Side-chain replacements in a minibinder against a Bacteroidota FMN-binding protein

An arginine on one helix of the target, an FMN-binding protein from Bacteroidota, is the most distinctive residue of the site, with side chains from two helices of the starting minibinder gathered around it. Every structure and outcome described here is a computational prediction, not a measurement.

Target sequence, possibly one domain of the protein: MKSLIILLVCITSLLTNSQSDYEVDYKPRLLLKELDDRSCREDFELRELKLPDTLAGIYRIYGKFFEVICNEKRISTVYIGRVYCCRAGGCVNQFVKESEADFEYFDYFILFGLHNKISSVRIYNYAATHGQEITAKGWLNQFTGFDGTRSLRVGKEIDSVSGATISVNGLVADVQEKTAILRKTELSYRLQE

Starting binder sequence: YKKKANELLDELEDLIDEIWYIAYITKNKDIKEALKAIGKALRKEFDALDKIVKETDDEELFKEVVDVLEEIIDAAEEIIKAVT

In silico complex, binder last:
Amino acid sequence: MKSLIILLVCITSLLTNSQSDYEVDYKPRLLLKELDDRSCREDFELRELKLPDTLAGIYRIYGKFFEVICNEKRISTVYIGRVYCCRAGGCVNQFVKESEADFEYFDYFILFGLHNKISSVRIYNYAATHGQEITAKGWLNQFTGFDGTRSLRVGKEIDSVSGATISVNGLVADVQEKTAILRKTELSYRLQE
Amino acid sequence: YKKKANELLDELEDLIDEIWYIAYITKNKDIKEALKAIGKALRKEFDALDKIVKETDDEELFKEVVDVLEEIIDAAEEIIKAVT
Repeated sequence: MKSLIILLVCITSLLTNSQSDYEVDYKPRLLLKELDDRSCREDFELRELKLPDTLAGIYRIYGKFFEVICNEKRISTVYIGRVYCCRAGGCVNQFVKESEADFEYFDYFILFGLHNKISSVRIYNYAATHGQEITAKGWLNQFTGFDGTRSLRVGKEIDSVSGATISVNGLVADVQEKTAILRKTELSYRLQE
Repeated sequence: YKKKANELLDELEDLIDEIWYIAYITKNKDIKEALKAIGKALRKEFDALDKIVKETDDEELFKEVVDVLEEIIDAAEEIIKAVT
């Protein structure tokens, strides 16, 4: 009975996935684990970092930046967002079909450390049929230390993954873009002070 | 038991991550495809059990989740051992 109940809940969850699966989770378990490991006590807060209007109007951003506040002190910045993966060699920026195959995506975060150098990149929701190997921490660690002062190139700084070209290219582009946005945002706020 | 269930979920997530990394580096096509299928199945089970732990407050159910997680973890560890 106990195992049957758990099996039924698992099946029901798979069958009833709906609109909540399309929303970006801004407090994923994997992020909480990463923050706990960094000596942030369990009493932390994610405070949204609003982009200046000038930057917000330039970029199509499927996510949010947050300041991580631990014991009333900002200890880091995190970007949490979605990357849409094009199938069959094309990228669709809008949902043309609800049901399937014409758009795939993954949700991920970038945890920024000192001087906005990437401390960690993790994928916590992978909704594509191929390329799930890129969710492995061992592969994602290639982004560690990136600070936006150099380009990242697949086959150079970042290993290609057979069967995952679209996902790798999308991730590499988005990591570079969000790192650049953060740098511009912090410069903009410093000039206002 | 809620604390134990969350600890085991974190451990299972690490094992799933390891399975995907082994799948990435493995050159044997048949083993790679088997590990990908296993990784997908384990992720589905992880997501469902995590949802139960987040959305309920039933200590007897948490005990059952712990028992299931321990079995899944043992199986995942055996799979990793068998392919490494």

That arginine is target Arg29. The binder's first helix runs past it and Lys33, reaches Arg122 on a strand, and sets aromatic rings against the target stretch from Gln132 to Trp139. Its second helix meets target Arg29, Tyr124, Thr129 and Glu133. Each trial modifies the best design so far, initially the starting one, and is compared with it.

The first trial is K44D/E64L, and the predicted effect is, in a word, neutral. Binder position 44, on the second helix, has no steady target contact with either charge. On the third helix, Glu64 rests against target Lys2, whereas leucine only grazes target Leu8, and the pose shifts. The Lys2 contact appears dispensable, and neither replacement is kept.

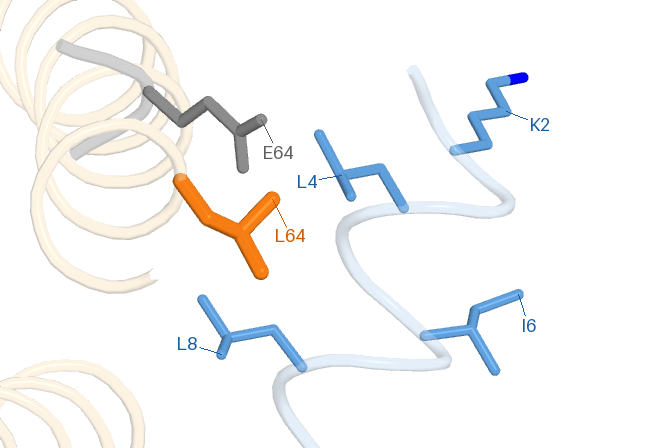
E64L near target Lys2, Leu4, Ile6 and Leu8, with the old side chain in gray, the new one in orange and target residues in blue. Throughout, dashed lines are the polar contacts of just the one model drawn; a bond that most other predictions lack is treated as absent in the text.

With L9I/D50Y, modelled binding holds about steady. Binder Ile9 retains little of leucine's packing on target Arg29, and Tyr50 exchanges aspartate's salt bridge to that arginine for packing. Binder Asn6 loses its hydrogen bonds to Arg29, but Glu13 gains a salt bridge, which may compensate. The pair is not adopted.

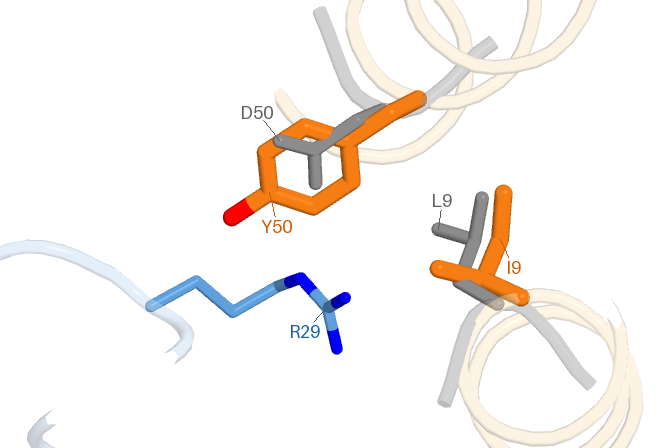
L9I and D50Y beside target Arg29.

By the model's reckoning, D10Q/Y21E is a far weaker binder and is discarded. In the starting design, Asp10 forms a salt bridge with target Arg29 and contacts Lys33, while Tyr21 lies on target Ala136 and Gly138. The variant cannot be placed reliably. Such small target residues leave a surface suited to a flat ring, so a carboxylate is plausibly a poor substitute, although either replacement could be responsible.

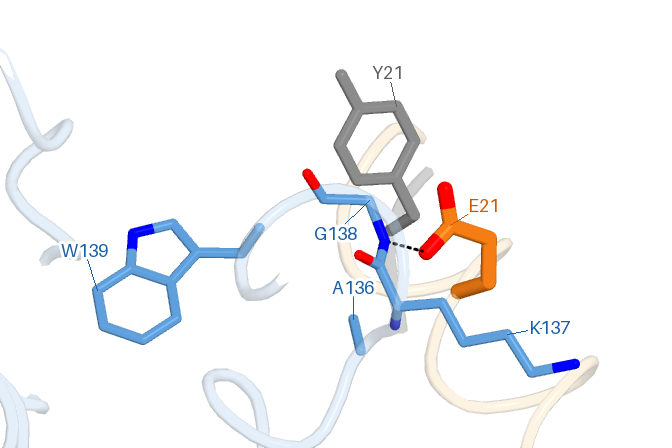
Y21E with target Ala136, Lys137, Gly138 and Trp139.

For K40D/K44Q, the one-word prediction is worse. Binder Lys40 donates a hydrogen bond to the backbone of target Thr129, while the shorter aspartate cannot donate one and only brushes Gln132. Position 44 again makes no steady contact, so the lost bond is the likelier cause, despite new packing of binder Ala48 on target Thr12. Both lysines stay.

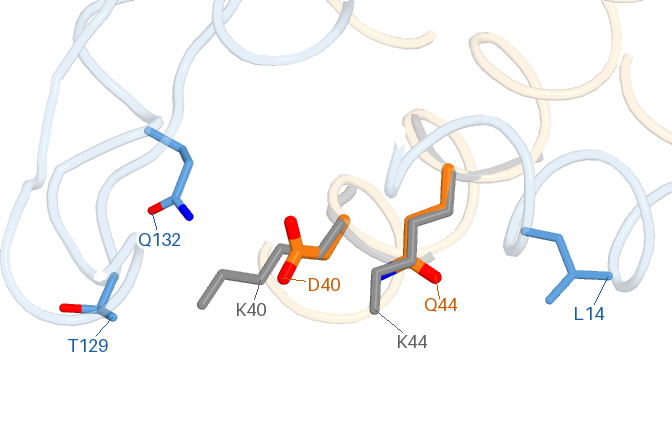
K40D and K44Q with target Leu14, Thr129 and Gln132.

Under N6W/D17Y, computed binding drops sharply, and the starting design stands. Binder Asn6 hydrogen-bonds to target Arg29. Asp17 forms a salt bridge with target Arg122, hydrogen-bonds to the Lys137 backbone and packs against Ala136 and Lys137. No dependable pose emerges with the replacements, perhaps because bulky rings fit badly where compact polar groups sat.

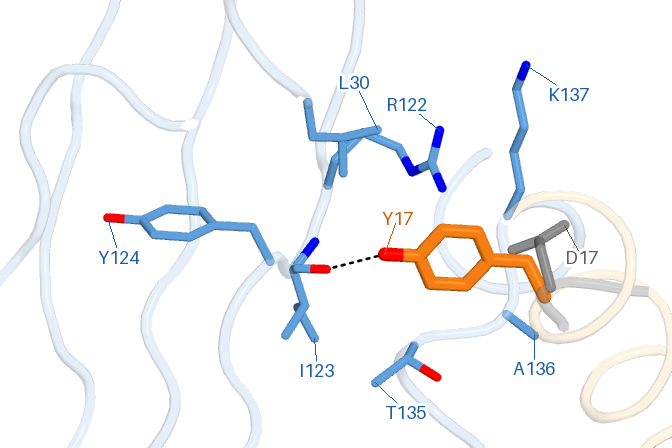
D17Y among target Leu30, Arg122, Tyr124, Ala136 and Lys137.

The model rates W20H/Y21Q a much weaker binder, and it is set aside. Binder Trp20 lies across target Gln132 and Glu133, next to Tyr21 on Ala136 and Gly138. With smaller, more polar side chains at both positions, the prediction settles on no trustworthy pose. The combined loss of aromatic surface is a reasonable explanation.

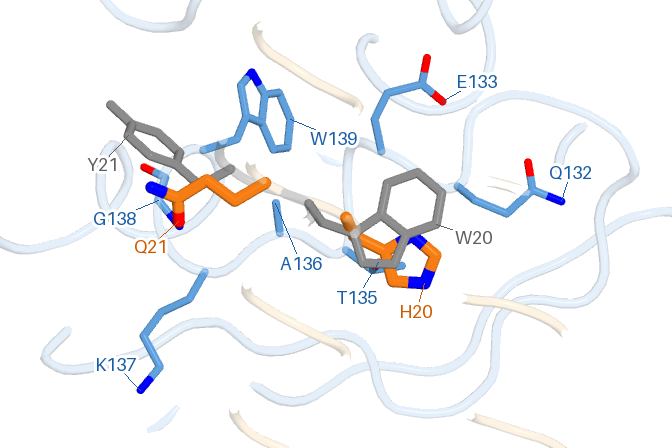
W20H and Y21Q along the target stretch from Gln132 to Trp139.

The predicted verdict on D14T/D17E is worse, so neither is retained. Threonine at binder position 14 gives up the salt bridge to target Lys33. Glu17 still pairs with target Arg122 but loses aspartate's packing and its hydrogen bond to the Lys137 backbone, and the pose shifts. This suggests that length matters at position 17 as well as charge, although the Lys33 loss may account for the decline.

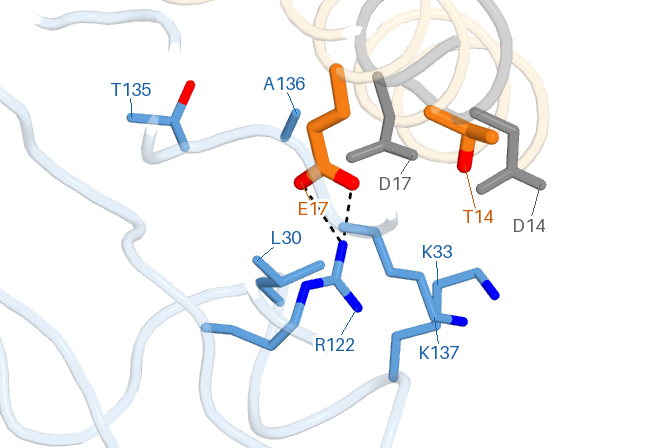
D14T and D17E with target Leu30, Lys33, Arg122, Ala136 and Lys137.

With D10N/K36S, binding rises in the model, and this variant becomes the best design so far. Binder Asn10 turns the salt bridge to target Arg29 into a hydrogen bond and preserves the contacts with Lys33. On the second helix, Ser36 hardly reaches target Glu133, with which lysine packed and formed a salt bridge. These salt bridges are evidently dispensable, but the contacts do not explain the gain.

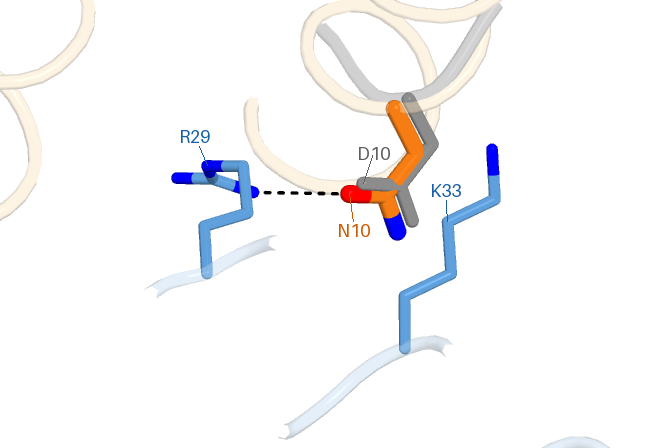
D10N beside target Arg29 and Lys33.

By the model's estimate, E13Y/K32S binds far more weakly and is dropped. Binder Glu13 only skims target Arg29 and Leu30, whereas tyrosine packs on Leu30 and hydrogen-bonds to the Ile123 backbone. Ser32 loses lysine's marginal contact with target Glu133, to which binder Ser36 now forms a hydrogen bond. The interface looks richer, so the contacts leave the decline unexplained.

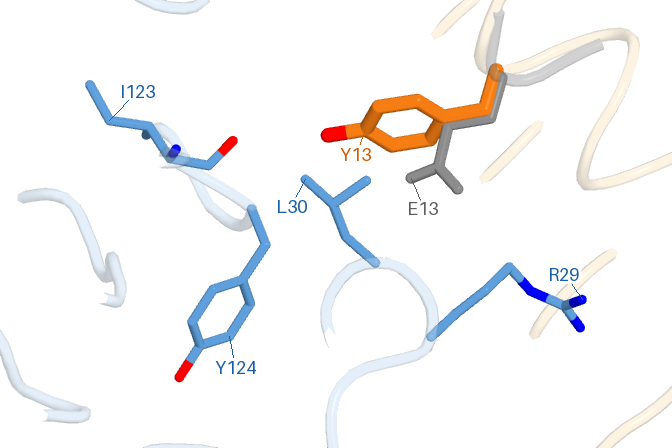
E13Y with target Arg29, Leu30, Ile123 and Tyr124.

In a word, the prediction for Y21W/I25K is better, and both replacements are carried forward. Binder Trp21 covers target Ala136 and Gly138 as tyrosine did and also reaches Trp139, although binder Asp17 stops packing on Ala136. Position 25 has no steady target contact before or after. The broader indole ring is the probable source of the gain, but it is not tested alone.

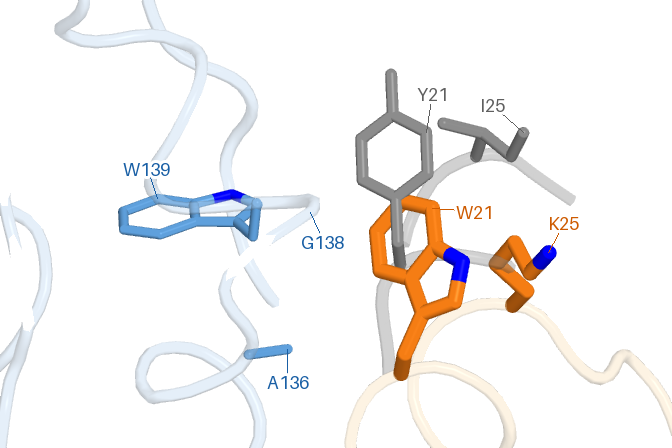
Y21W and I25K with target Ala136, Gly138 and Trp139.

On introducing E13K/K32R, modelled binding falls steeply, and the best design so far is unchanged. Binder Glu13 lightly touches target Arg29 and Leu30, as Lys32 does target Glu133, yet the variant has no reliable pose. Lysine at position 13 would put positive charge beside Arg29, so repulsion is plausible. Both trials at this position also alter Lys32, however, which may contribute.

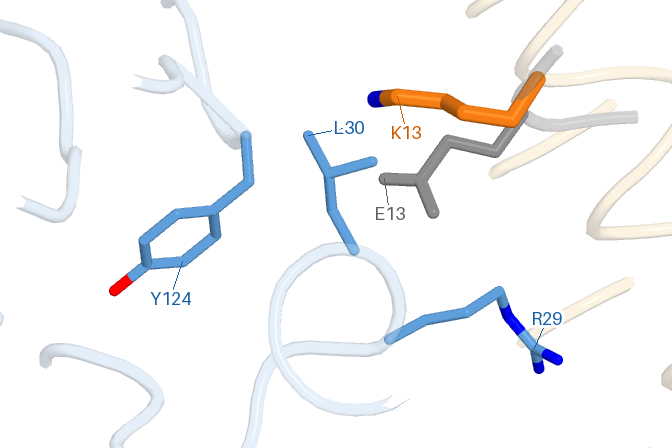
E13K near target Arg29, Leu30 and Tyr124.

The model judges D17N/I38F a weaker binder, and it is not kept. Binder Asn17 packs on target Lys137 but makes neither the Arg122 salt bridge nor the hydrogen bond to the Lys137 backbone. Binder Asn10 also loses its backbone hydrogen bond with target Lys33. Position 38 stays clear of the target, so the missing charge at 17 is the more direct explanation, though phenylalanine could disturb the binder's fold.

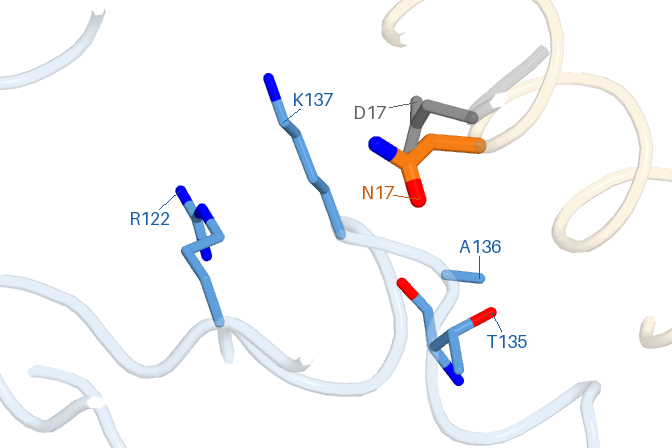
D17N with target Arg122, Thr135, Ala136 and Lys137.

L9P/N10H is, in short, predicted to be worse and is left behind. Binder Pro9 still packs on target Arg29, and His10 lies against Arg29 and Lys33 without asparagine's hydrogen bonds. Binder Asn6 loses its bonds to Arg29, Asp14 loses its salt bridge to Lys33, and Lys54 approaches the like-charged Arg29. Proline lacks the amide hydrogen that a helix uses, so local distortion may underlie these losses.

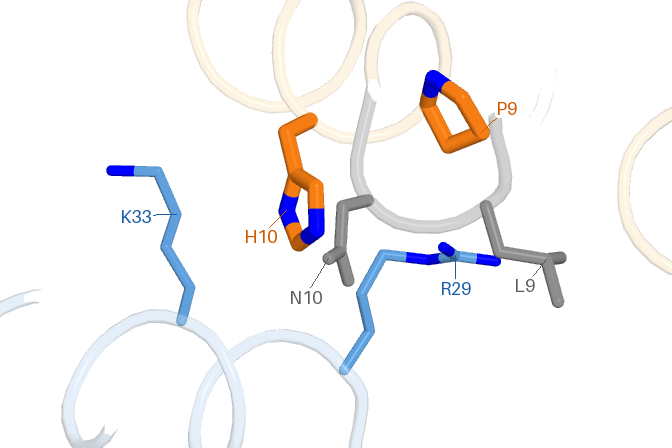
L9P and N10H beside target Arg29 and Lys33.

With F46V/E78K, computed binding stays about level, and the pair is not taken up. Valine loses binder Phe46's packing on target Arg29, while position 78 on the third helix has no steady contact either way. In a shifted pose, binder Glu13 and Asp50 pack on Arg29 and Lys32 pairs with target Glu133. These gains may offset the missing ring and the lost contacts of binder Tyr24 with target Asp159 and Val161 and of Asn10's backbone with Lys33.

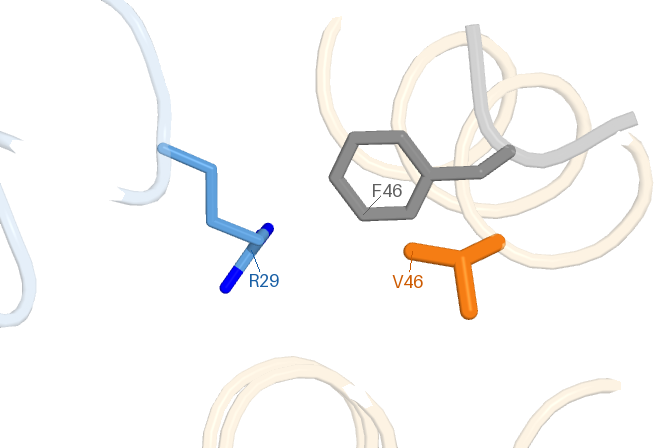
F46V beside target Arg29.

According to the model, E13L/E60G is a stronger binder, and it becomes the best design so far. Binder Leu13 packs on target Arg29 and Leu30, which glutamate scarcely touched. The pose shifts, and binder Asn10 loses its backbone hydrogen bond with target Lys33. Position 60 on the third helix has no steady contact before or after. Leucine plausibly suits the nonpolar stem of Arg29 and its neighbor without tyrosine's bulk or lysine's charge, although its effect is not isolated.

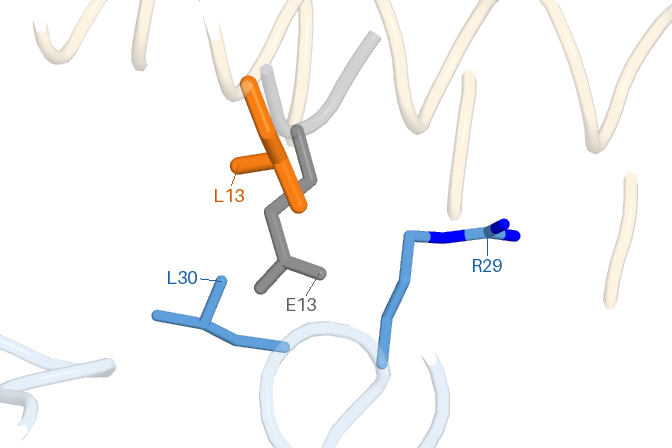
E13L with target Arg29 and Leu30.

The prediction for D14Y/W21I comes down to far worse, and both are rejected. The replacements remove binder Asp14, which pairs with target Lys33, and Trp21, which covers target Ala136, Gly138 and Trp139. No credible pose results. Branched isoleucine probably cannot cover this surface as a ring does, but the loss of Asp14 may matter too.

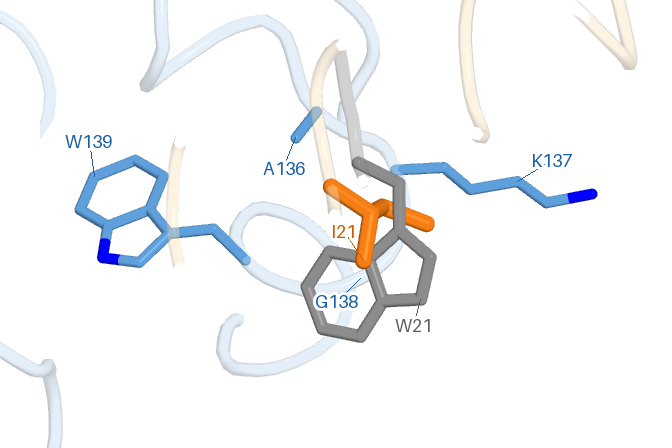
W21I with target Ala136, Lys137, Gly138 and Trp139.

With W20N/L61E, binding drops heavily in the model, so the best design so far stands. Binder Asn20 hydrogen-bonds to target Thr135 in place of tryptophan's packing on Gln132 and Glu133. Farther along the interface, binder Asn6 loses its backbone hydrogen bond with target Arg29, and Asn10 loses its bond to the same residue. The polar contact seems a poor exchange for the ring, though Glu61, which makes no steady target contact, might also destabilize the binder.

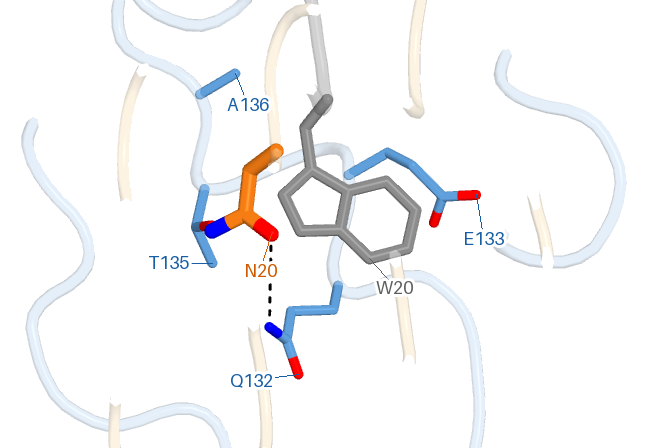
W20N with target Gln132, Glu133, Thr135 and Ala136.

The best design overall carries D10N/E13L/Y21W/I25K/K36S/E60G. It is predicted to bind far better than the starting design, with a confidently modelled interface.

Final binder sequence: YKKKANELLNELLDLIDEIWWIAYKTKNKDIKEALSAIGKALRKEFDALDKIVKETDDEGLFKEVVDVLEEIIDAAEEIIKAVT

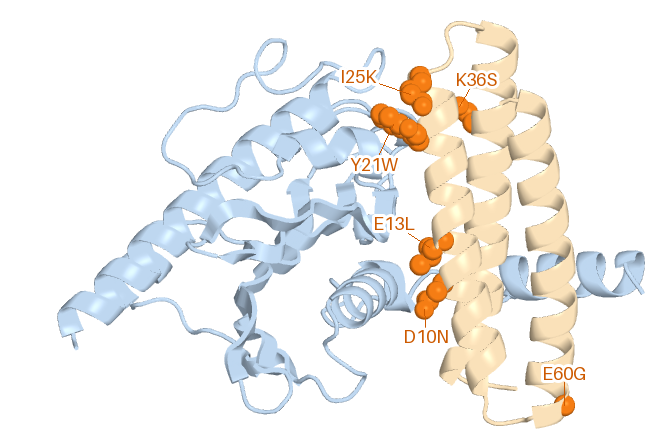
The final complex, with the target in pale blue, the binder in pale orange and side chains that differ from the start as orange spheres.

Because replacements come in pairs, preferences at single positions are inferences. Around target Arg29, Leu30 and Lys33, the predictions favor small amides at binder positions 6 and 10, leucine at 13 and aspartate at 14. Binder Leu9, Phe46 and Asp50 also contact Arg29 but appear more forgiving. Position 17 favors aspartate, with the charge for target Arg122 and the length to bond to the Lys137 backbone.

The target stretch from Gln132 to Trp139 favors broad rings, with tryptophan at binder positions 20 and 21. Lysine is favored at 40 as a donor to the target's Thr129 backbone. Binder Tyr24, on target Glu133, Trp139 and Val161, and Arg43, bonded to the Tyr124 backbone, also support the interface but are never varied. The predictions weigh against nonaromatic or small polar side chains at 20 and 21, tyrosine or lysine at 13, proline at 9, and giving up the aspartates at 14 and 17.